Client: The target is an HTH LytTR-type domain-containing protein from Spirosomataceae, possibly just one domain: MKSMETIKLGGRMVAQPHDLIALKADMNYTTIIFRNGTRKIVATTLKKLEQRLEPFGFYRTHKNAMVNVDDVKGLVRRGNCVSVTLKNKQQFEVSRRRLEALEVLLQK

The starting nanobody is: QVQLQESGGGLVQAGGSLRLSCVASGRTTNDYFDVWFRQAPGKERKFVAAIDSGGTEYAESVKGRFTISRDNAKNTVHLQMNSLKPEDTAVYYCHSENTLTGQEYWGKGTQVTVSS

Predicted starting complex, target first:
Amino acid sequence: MKSMETIKLGGRMVAQPHDLIALKADMNYTTIIFRNGTRKIVATTLKKLEQRLEPFGFYRTHKNAMVNVDDVKGLVRRGNCVSVTLKNKQQFEVSRRRLEALEVLLQK
Amino acid sequence: QVQLQESGGGLVQAGGSLRLSCVASGRTTNDYFDVWFRQAPGKERKFVAAIDSGGTEYAESVKGRFTISRDNAKNTVHLQMNSLKPEDTAVYYCHSENTLTGQEYWGKGTQVTVSS
């Protein structure tokens, strides 16, 4: 049975990690993308959210993006750029430094 | 092709009200996350309010004074701004994200000036 544990997202907002599919930096804010398709904007940094979410299967793919590995459909390579594609078809950049570890995580 | 155009800005005395509109031409579905940001001279662009199918969200500095709403039939997002203060003076930008594809769009902004 999955844990019903919640994490703090910022302000008074909490969520269960499995409800989140991705997070991205949006100027001075982090946009949190929920599995039901809704978004929330918080002032909490991706760095702080990474610390809270990493134990729950999230991976920081880029300085401005973090994804739930359970929701990754695959990788897309276009020239020298690599992105993850999630099951909801959104794409997020993967930096060169982060690619190798992500490929290991995606092996089943 | 989605294009965003803001209107409704202007000069208003403190305590007054303005209603901003953002017309989003070219949208074919209601699967959008719509956000108002503002940028005062010499400052970073800051979040004001957001709306999507899951509801609304406000920056603490505008709660109780500003209301975001959306008319999906007209592809228009509104920001009702009441009890305006000089510190609300900024260029207000409409931002929209397609929640299915992640594509993002920005308007050119509309100036709001609140005199004391």

How does it sit?

Consultant: Structures and binding changes here are all computed, not measured, and numbering is sequential along each chain. The nanobody lies against the target's strands. Its F33, V35 and F47 cover target I41, while framework F37, R45 and W106 gather around target M27. Binder D52 and E57 hydrogen-bond to the backbone of target R39 and I41, respectively. In CDR3, T99 rests against R39, and E97 forms salt bridges with target K24 and R39.

Client: What do V35I and E57I do to the nanobody?

Consultant: The design scores far below the parent sequence. It has no reliable pose, so explanations are inferences. Isoleucine may crowd target I41 at 35, and at 57 it cannot supply glutamate's side-chain hydrogen bond.

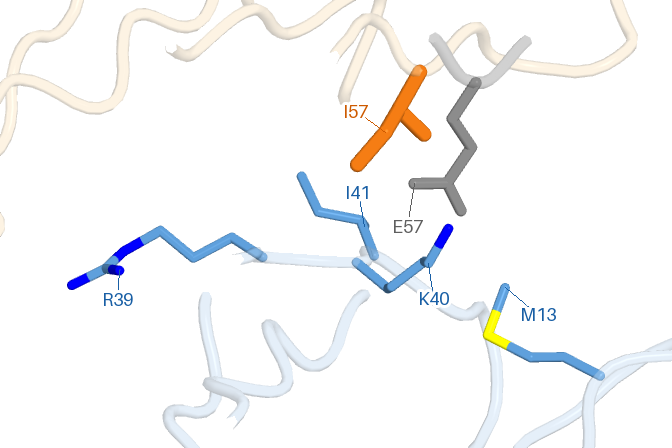
E57I near target R39, K40 and I41, with the old side chain gray, the new one orange and target residues blue. Each close-up shows one of several predicted models, with close polar atoms joined by dashes; the text counts only contacts that most of the models share.

Client: And F33N with D52G?

Consultant: They are predicted to be very harmful, and placement becomes uncertain. Asparagine lacks the CDR1 ring that covers target R39 and I41, while glycine strips away the CDR2 side chain beside T38.

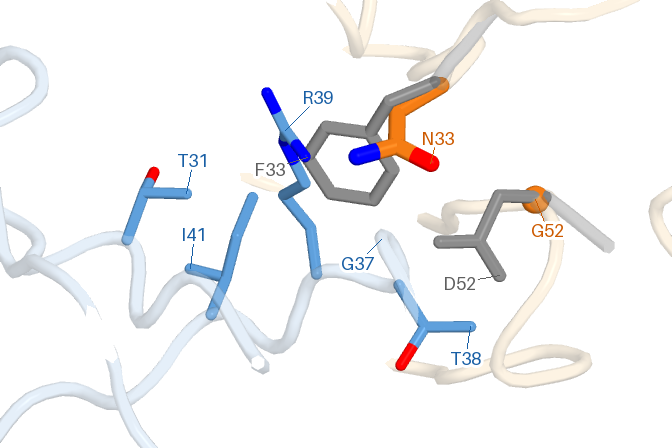
F33N and D52G overlaid on the parent pose, near target T38, R39 and I41.

Client: What about T99V and G102R in CDR3?

Consultant: The calculation disfavors them and settles on no pose. Valine keeps threonine's shape without its hydroxyl. Arginine replaces a glycine that only grazes target Q90, perhaps bringing positive charge too near K24 and R39.

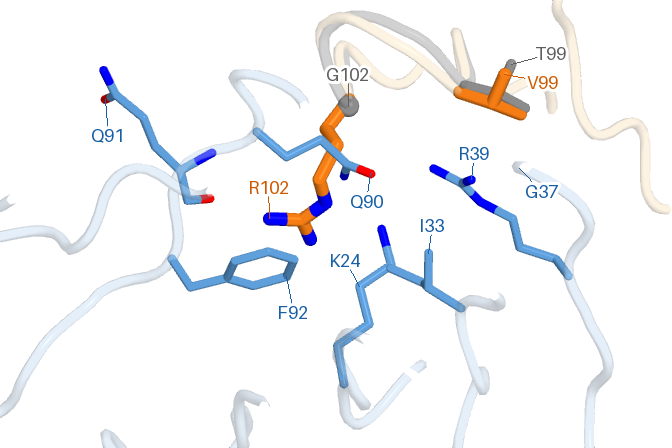
T99V and G102R overlaid on the parent pose, near target K24, R39 and Q90.

Client: E97Y and N98I?

Consultant: That design falls far below the parent sequence, with no dependable pose. N98 only brushes target R39, so I suspect the loss of E97's salt bridges, though the pair doesn't isolate it.

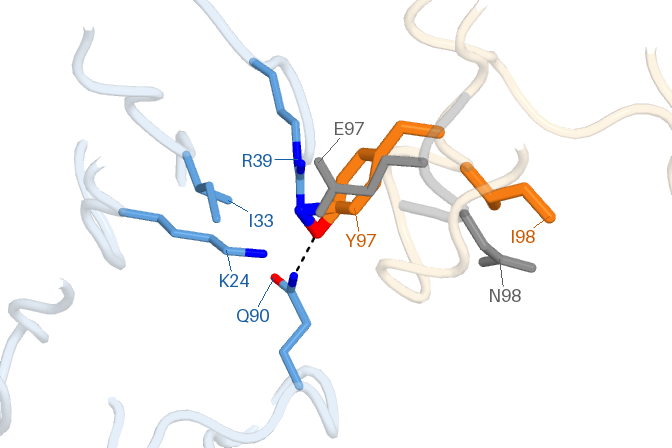
E97Y and N98I near target K24 and R39.

Client: How about D52K and S53N in CDR2?

Consultant: They are strongly disfavored, and the docking is unresolved. Lysine reverses the charge where aspartate bonds to the target backbone, plausibly a poor fit near R39 and K40. S53 has little contact to lose.

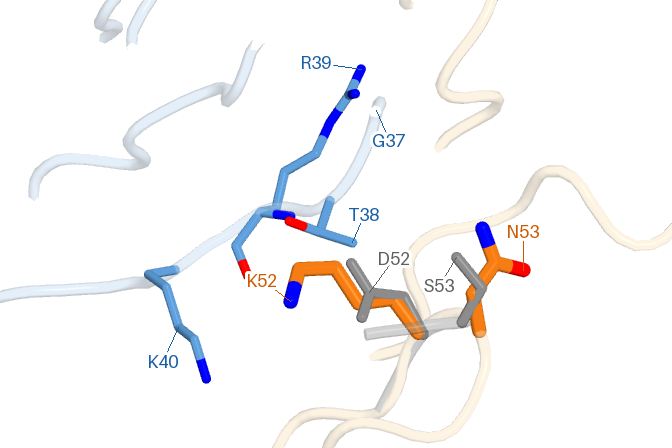
D52K and S53N overlaid on the parent pose, near target T38, R39 and K40.

Client: S53G with E97G?

Consultant: The pair is predicted to be harmful. No trustworthy pose emerges, but glycine cannot replace E97's charge pairing, and both replacements may loosen their loops.

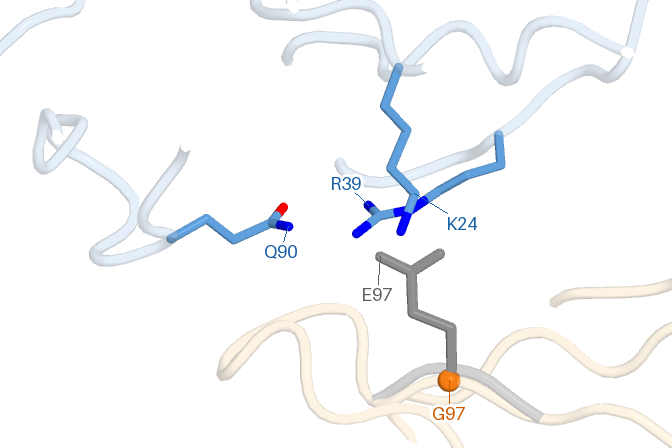
E97G overlaid on the parent pose, near target K24 and R39.

Client: T99E and G102Y?

Consultant: These score far below the parent sequence, again without a clear pose. An acid near target R39 sounds attractive, but position 99 bonds through its backbone and may need a less polar side chain. Tyrosine's bulk could equally be responsible.

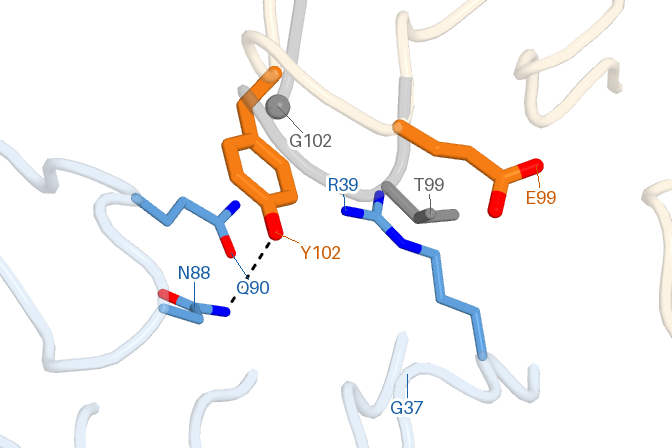
T99E and G102Y near target R39 and Q90.

Client: F33Y and G54T?

Consultant: The calculation disfavors them, leaving the pose in doubt. The added hydroxyl may fit poorly by target R39 and I41, or threonine may strain the CDR2 turn near T38.

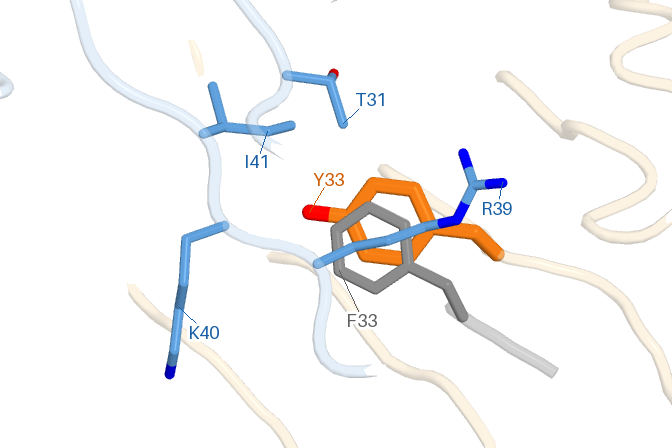
F33Y near target T31, R39 and I41.

Client: S53R with L100Y?

Consultant: This design is predicted to be helpful and becomes the parent sequence. S53 only skims target T38, whereas arginine reaches the backbone of N36. Tyrosine trades leucine's faint contact with target N88 and Q90 for a hydrogen bond to K89. Either longer, polar side chain could account for the gain.

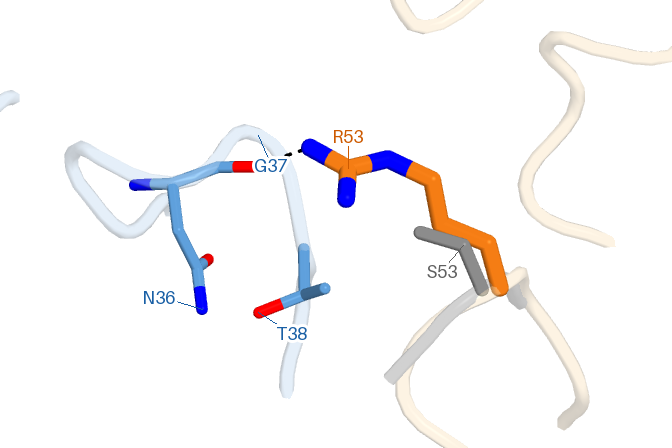
S53R near target N36, G37 and T38.

Client: On that parent sequence, what about E97D and T99L?

Consultant: They are heavily disfavored, with no reliable pose. Aspartate keeps the charge but may be too short to bridge target K24 and R39. Leucine also changes the packing against R39, so the cause is open.

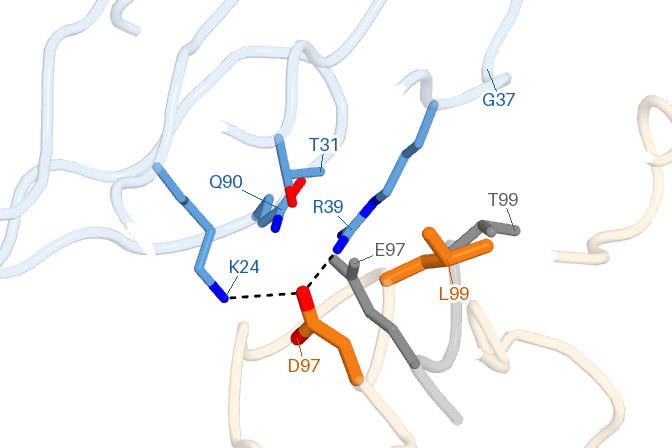
E97D and T99L near target K24 and R39.

Client: N98K and T99V?

Consultant: The calculation puts them far below the parent sequence and cannot place the binder firmly. Lysine may repel target R39, although valine at 99 now appears in both this and an earlier disfavored pair.

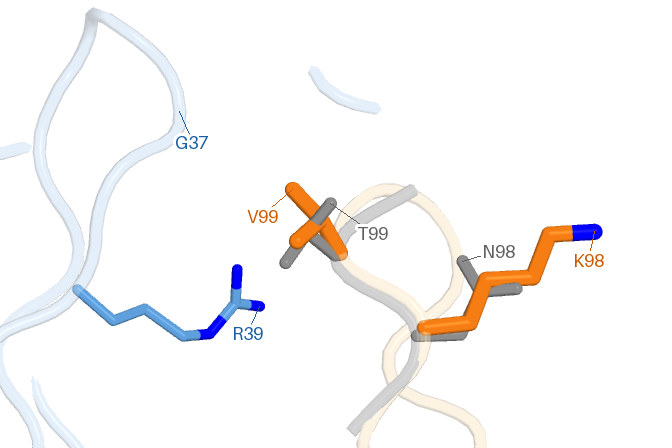
N98K and T99V near target G37 and R39.

Client: E57Q with T99L?

Consultant: This design scores far above the parent sequence and replaces it. Glutamine keeps the hydrogen bond to target I41's backbone but no longer leans on K40. Leucine retains threonine's backbone bond and packing with R39, perhaps suiting arginine's hydrocarbon stem better. Binder F37 takes over from V35 against I41. Such similar contacts don't explain so large a gain, and neither replacement earns sole credit. Leucine's fit here does make E97D the likelier problem earlier.

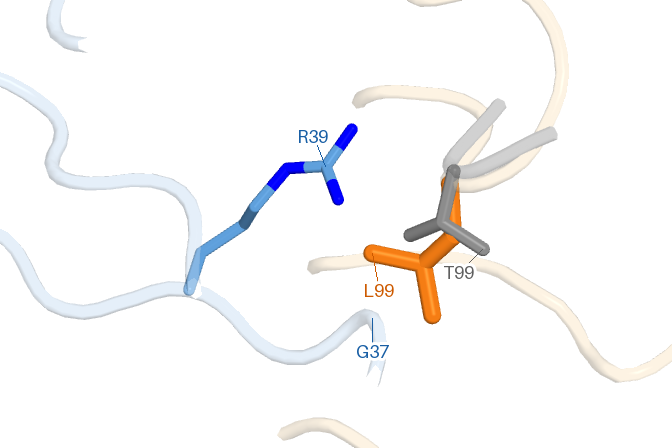
T99L near target G37 and R39.

Client: T29A and N98S?

Consultant: They are predicted to be harmless, without improving on the parent sequence, which stays. Binder position 29 has no lasting target contact either way, and serine, like asparagine, only skirts R39.

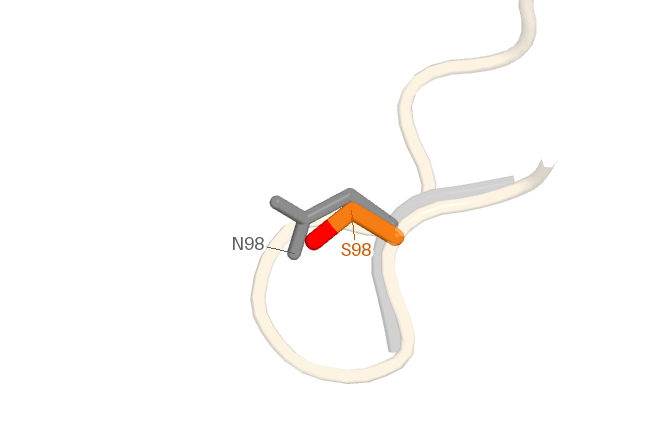
N98S, with no target residue close enough to draw.

Client: T101S and E104S?

Consultant: They score about level with the parent sequence. Position 101 still grazes target Q90. Losing E104 removes a salt bridge to K24 but also an acid beside target D26, and those effects may cancel. Binder N98 gains a backbone hydrogen bond to R39.

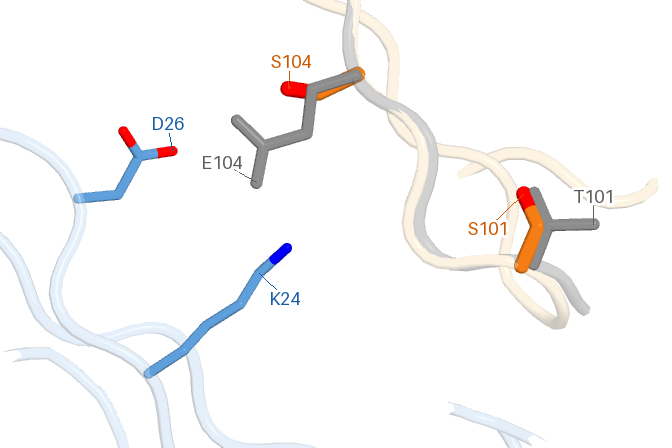
T101S and E104S, with target K24 and D26.

Client: N98S and T101S together?

Consultant: The calculation is indifferent. S98 makes a backbone hydrogen bond to target R39 and S101 stays marginal, so an added bond needn't improve predicted binding.

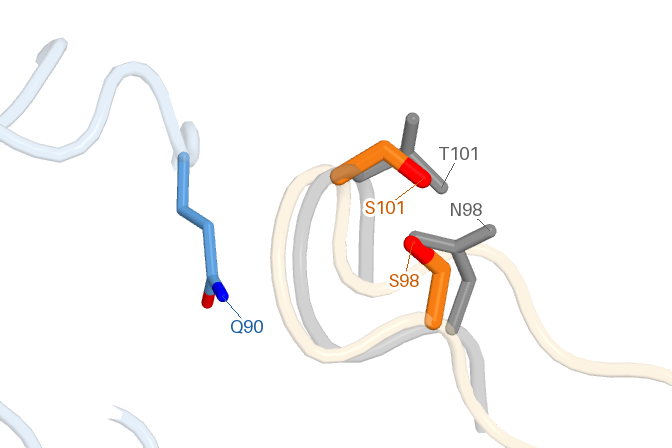
N98S and T101S, with target Q90.

Client: N30S with T101S?

Consultant: These are predicted to be harmless but bring no gain. Binder position 30 stays clear of the target, and 101 remains at the fringe.

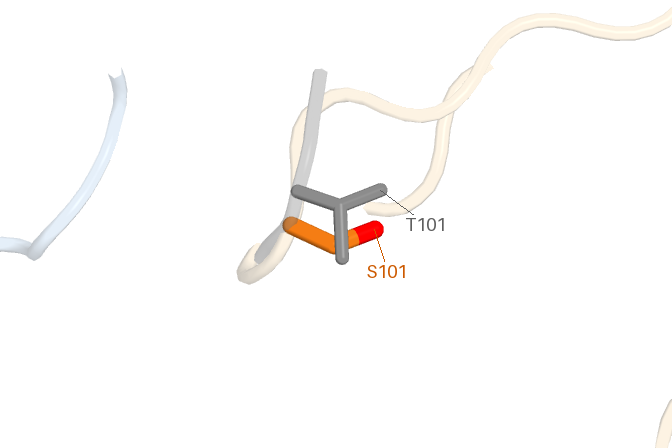
T101S, with no target residue close enough to draw.

Client: F33R and G102I?

Consultant: The design scores below the parent sequence. Isoleucine gains contact with target Q91, F92 and E93, and binder Y100 bonds to Q91's backbone. However, arginine keeps phenylalanine's contact with R39 while losing I41. Binder F37 also leaves I41 as V35 returns, and D52 loses its hold on T38 and R39. The new peripheral contacts apparently don't repay those central losses.

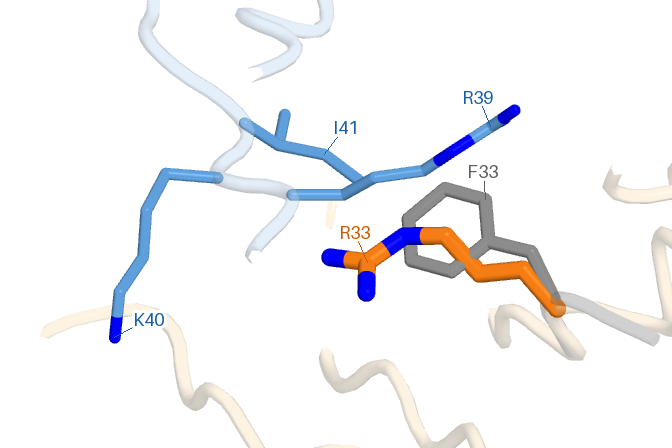
F33R near target R39, K40 and I41, with the old binder overlaid on the new pose.

Client: D52W and E97S?

Consultant: They are predicted to be very harmful. Tryptophan lies against target T38 and R39 but lacks aspartate's hydrogen bond, and serine forfeits the salt bridges. A new bond from binder H95 to target D26 evidently doesn't compensate.

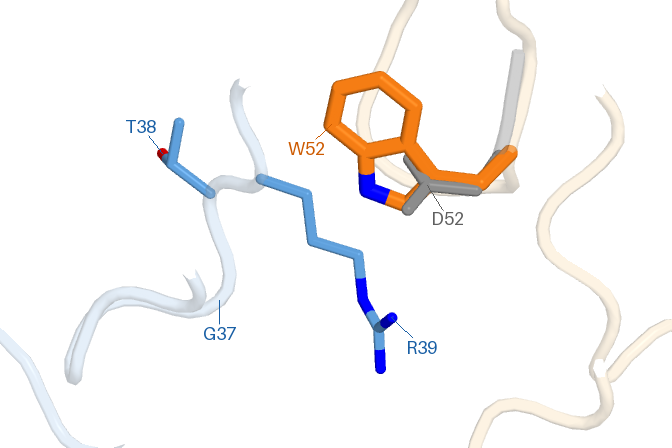
D52W near target G37, T38 and R39, with the old binder overlaid on the new pose.

Client: Which design is best overall?

Consultant: The one carrying S53R, E57Q, T99L and L100Y. It scores far above the start, with moderate confidence in its predicted interface. Its sequence is: QVQLQESGGGLVQAGGSLRLSCVASGRTTNDYFDVWFRQAPGKERKFVAAIDRGGTQYAESVKGRFTISRDNAKNTVHLQMNSLKPEDTAVYYCHSENLYTGQEYWGKGTQVTVSS

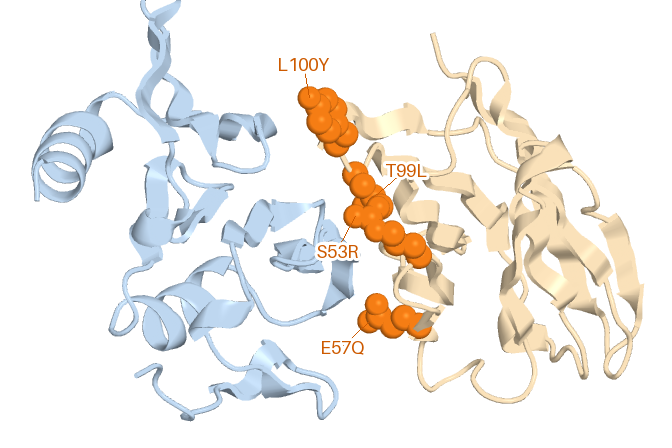
The final complex, with the target pale blue, the binder pale orange and side chains differing from the start as orange spheres.

Client: So what does this target want from a binder?

Consultant: The predictions favor nonpolar cover over target I41, Y29 and M27, supplied by binder F33, F37, F47 and W106. They favor polar partners for the target's exposed backbone: D52 for R39, Q57 for I41 and R53 for N36. They also favor a full-length acid at 97 between target K24 and R39, with leucine at 99 alongside R39. Y100 arrives with a gain, but its bond to K89 doesn't persist in the final model.

Binder positions 29, 30, 101 and 104 tolerate the small side chains tried, as 98 does serine. Every design replacing F33, D52 or E97, or enlarging G102, is disfavored. Since all replacements come in pairs, individual blame is inferred, but the predictions argue against trading central packing, backbone bonds or E97's salt bridges for extra contact at the rim.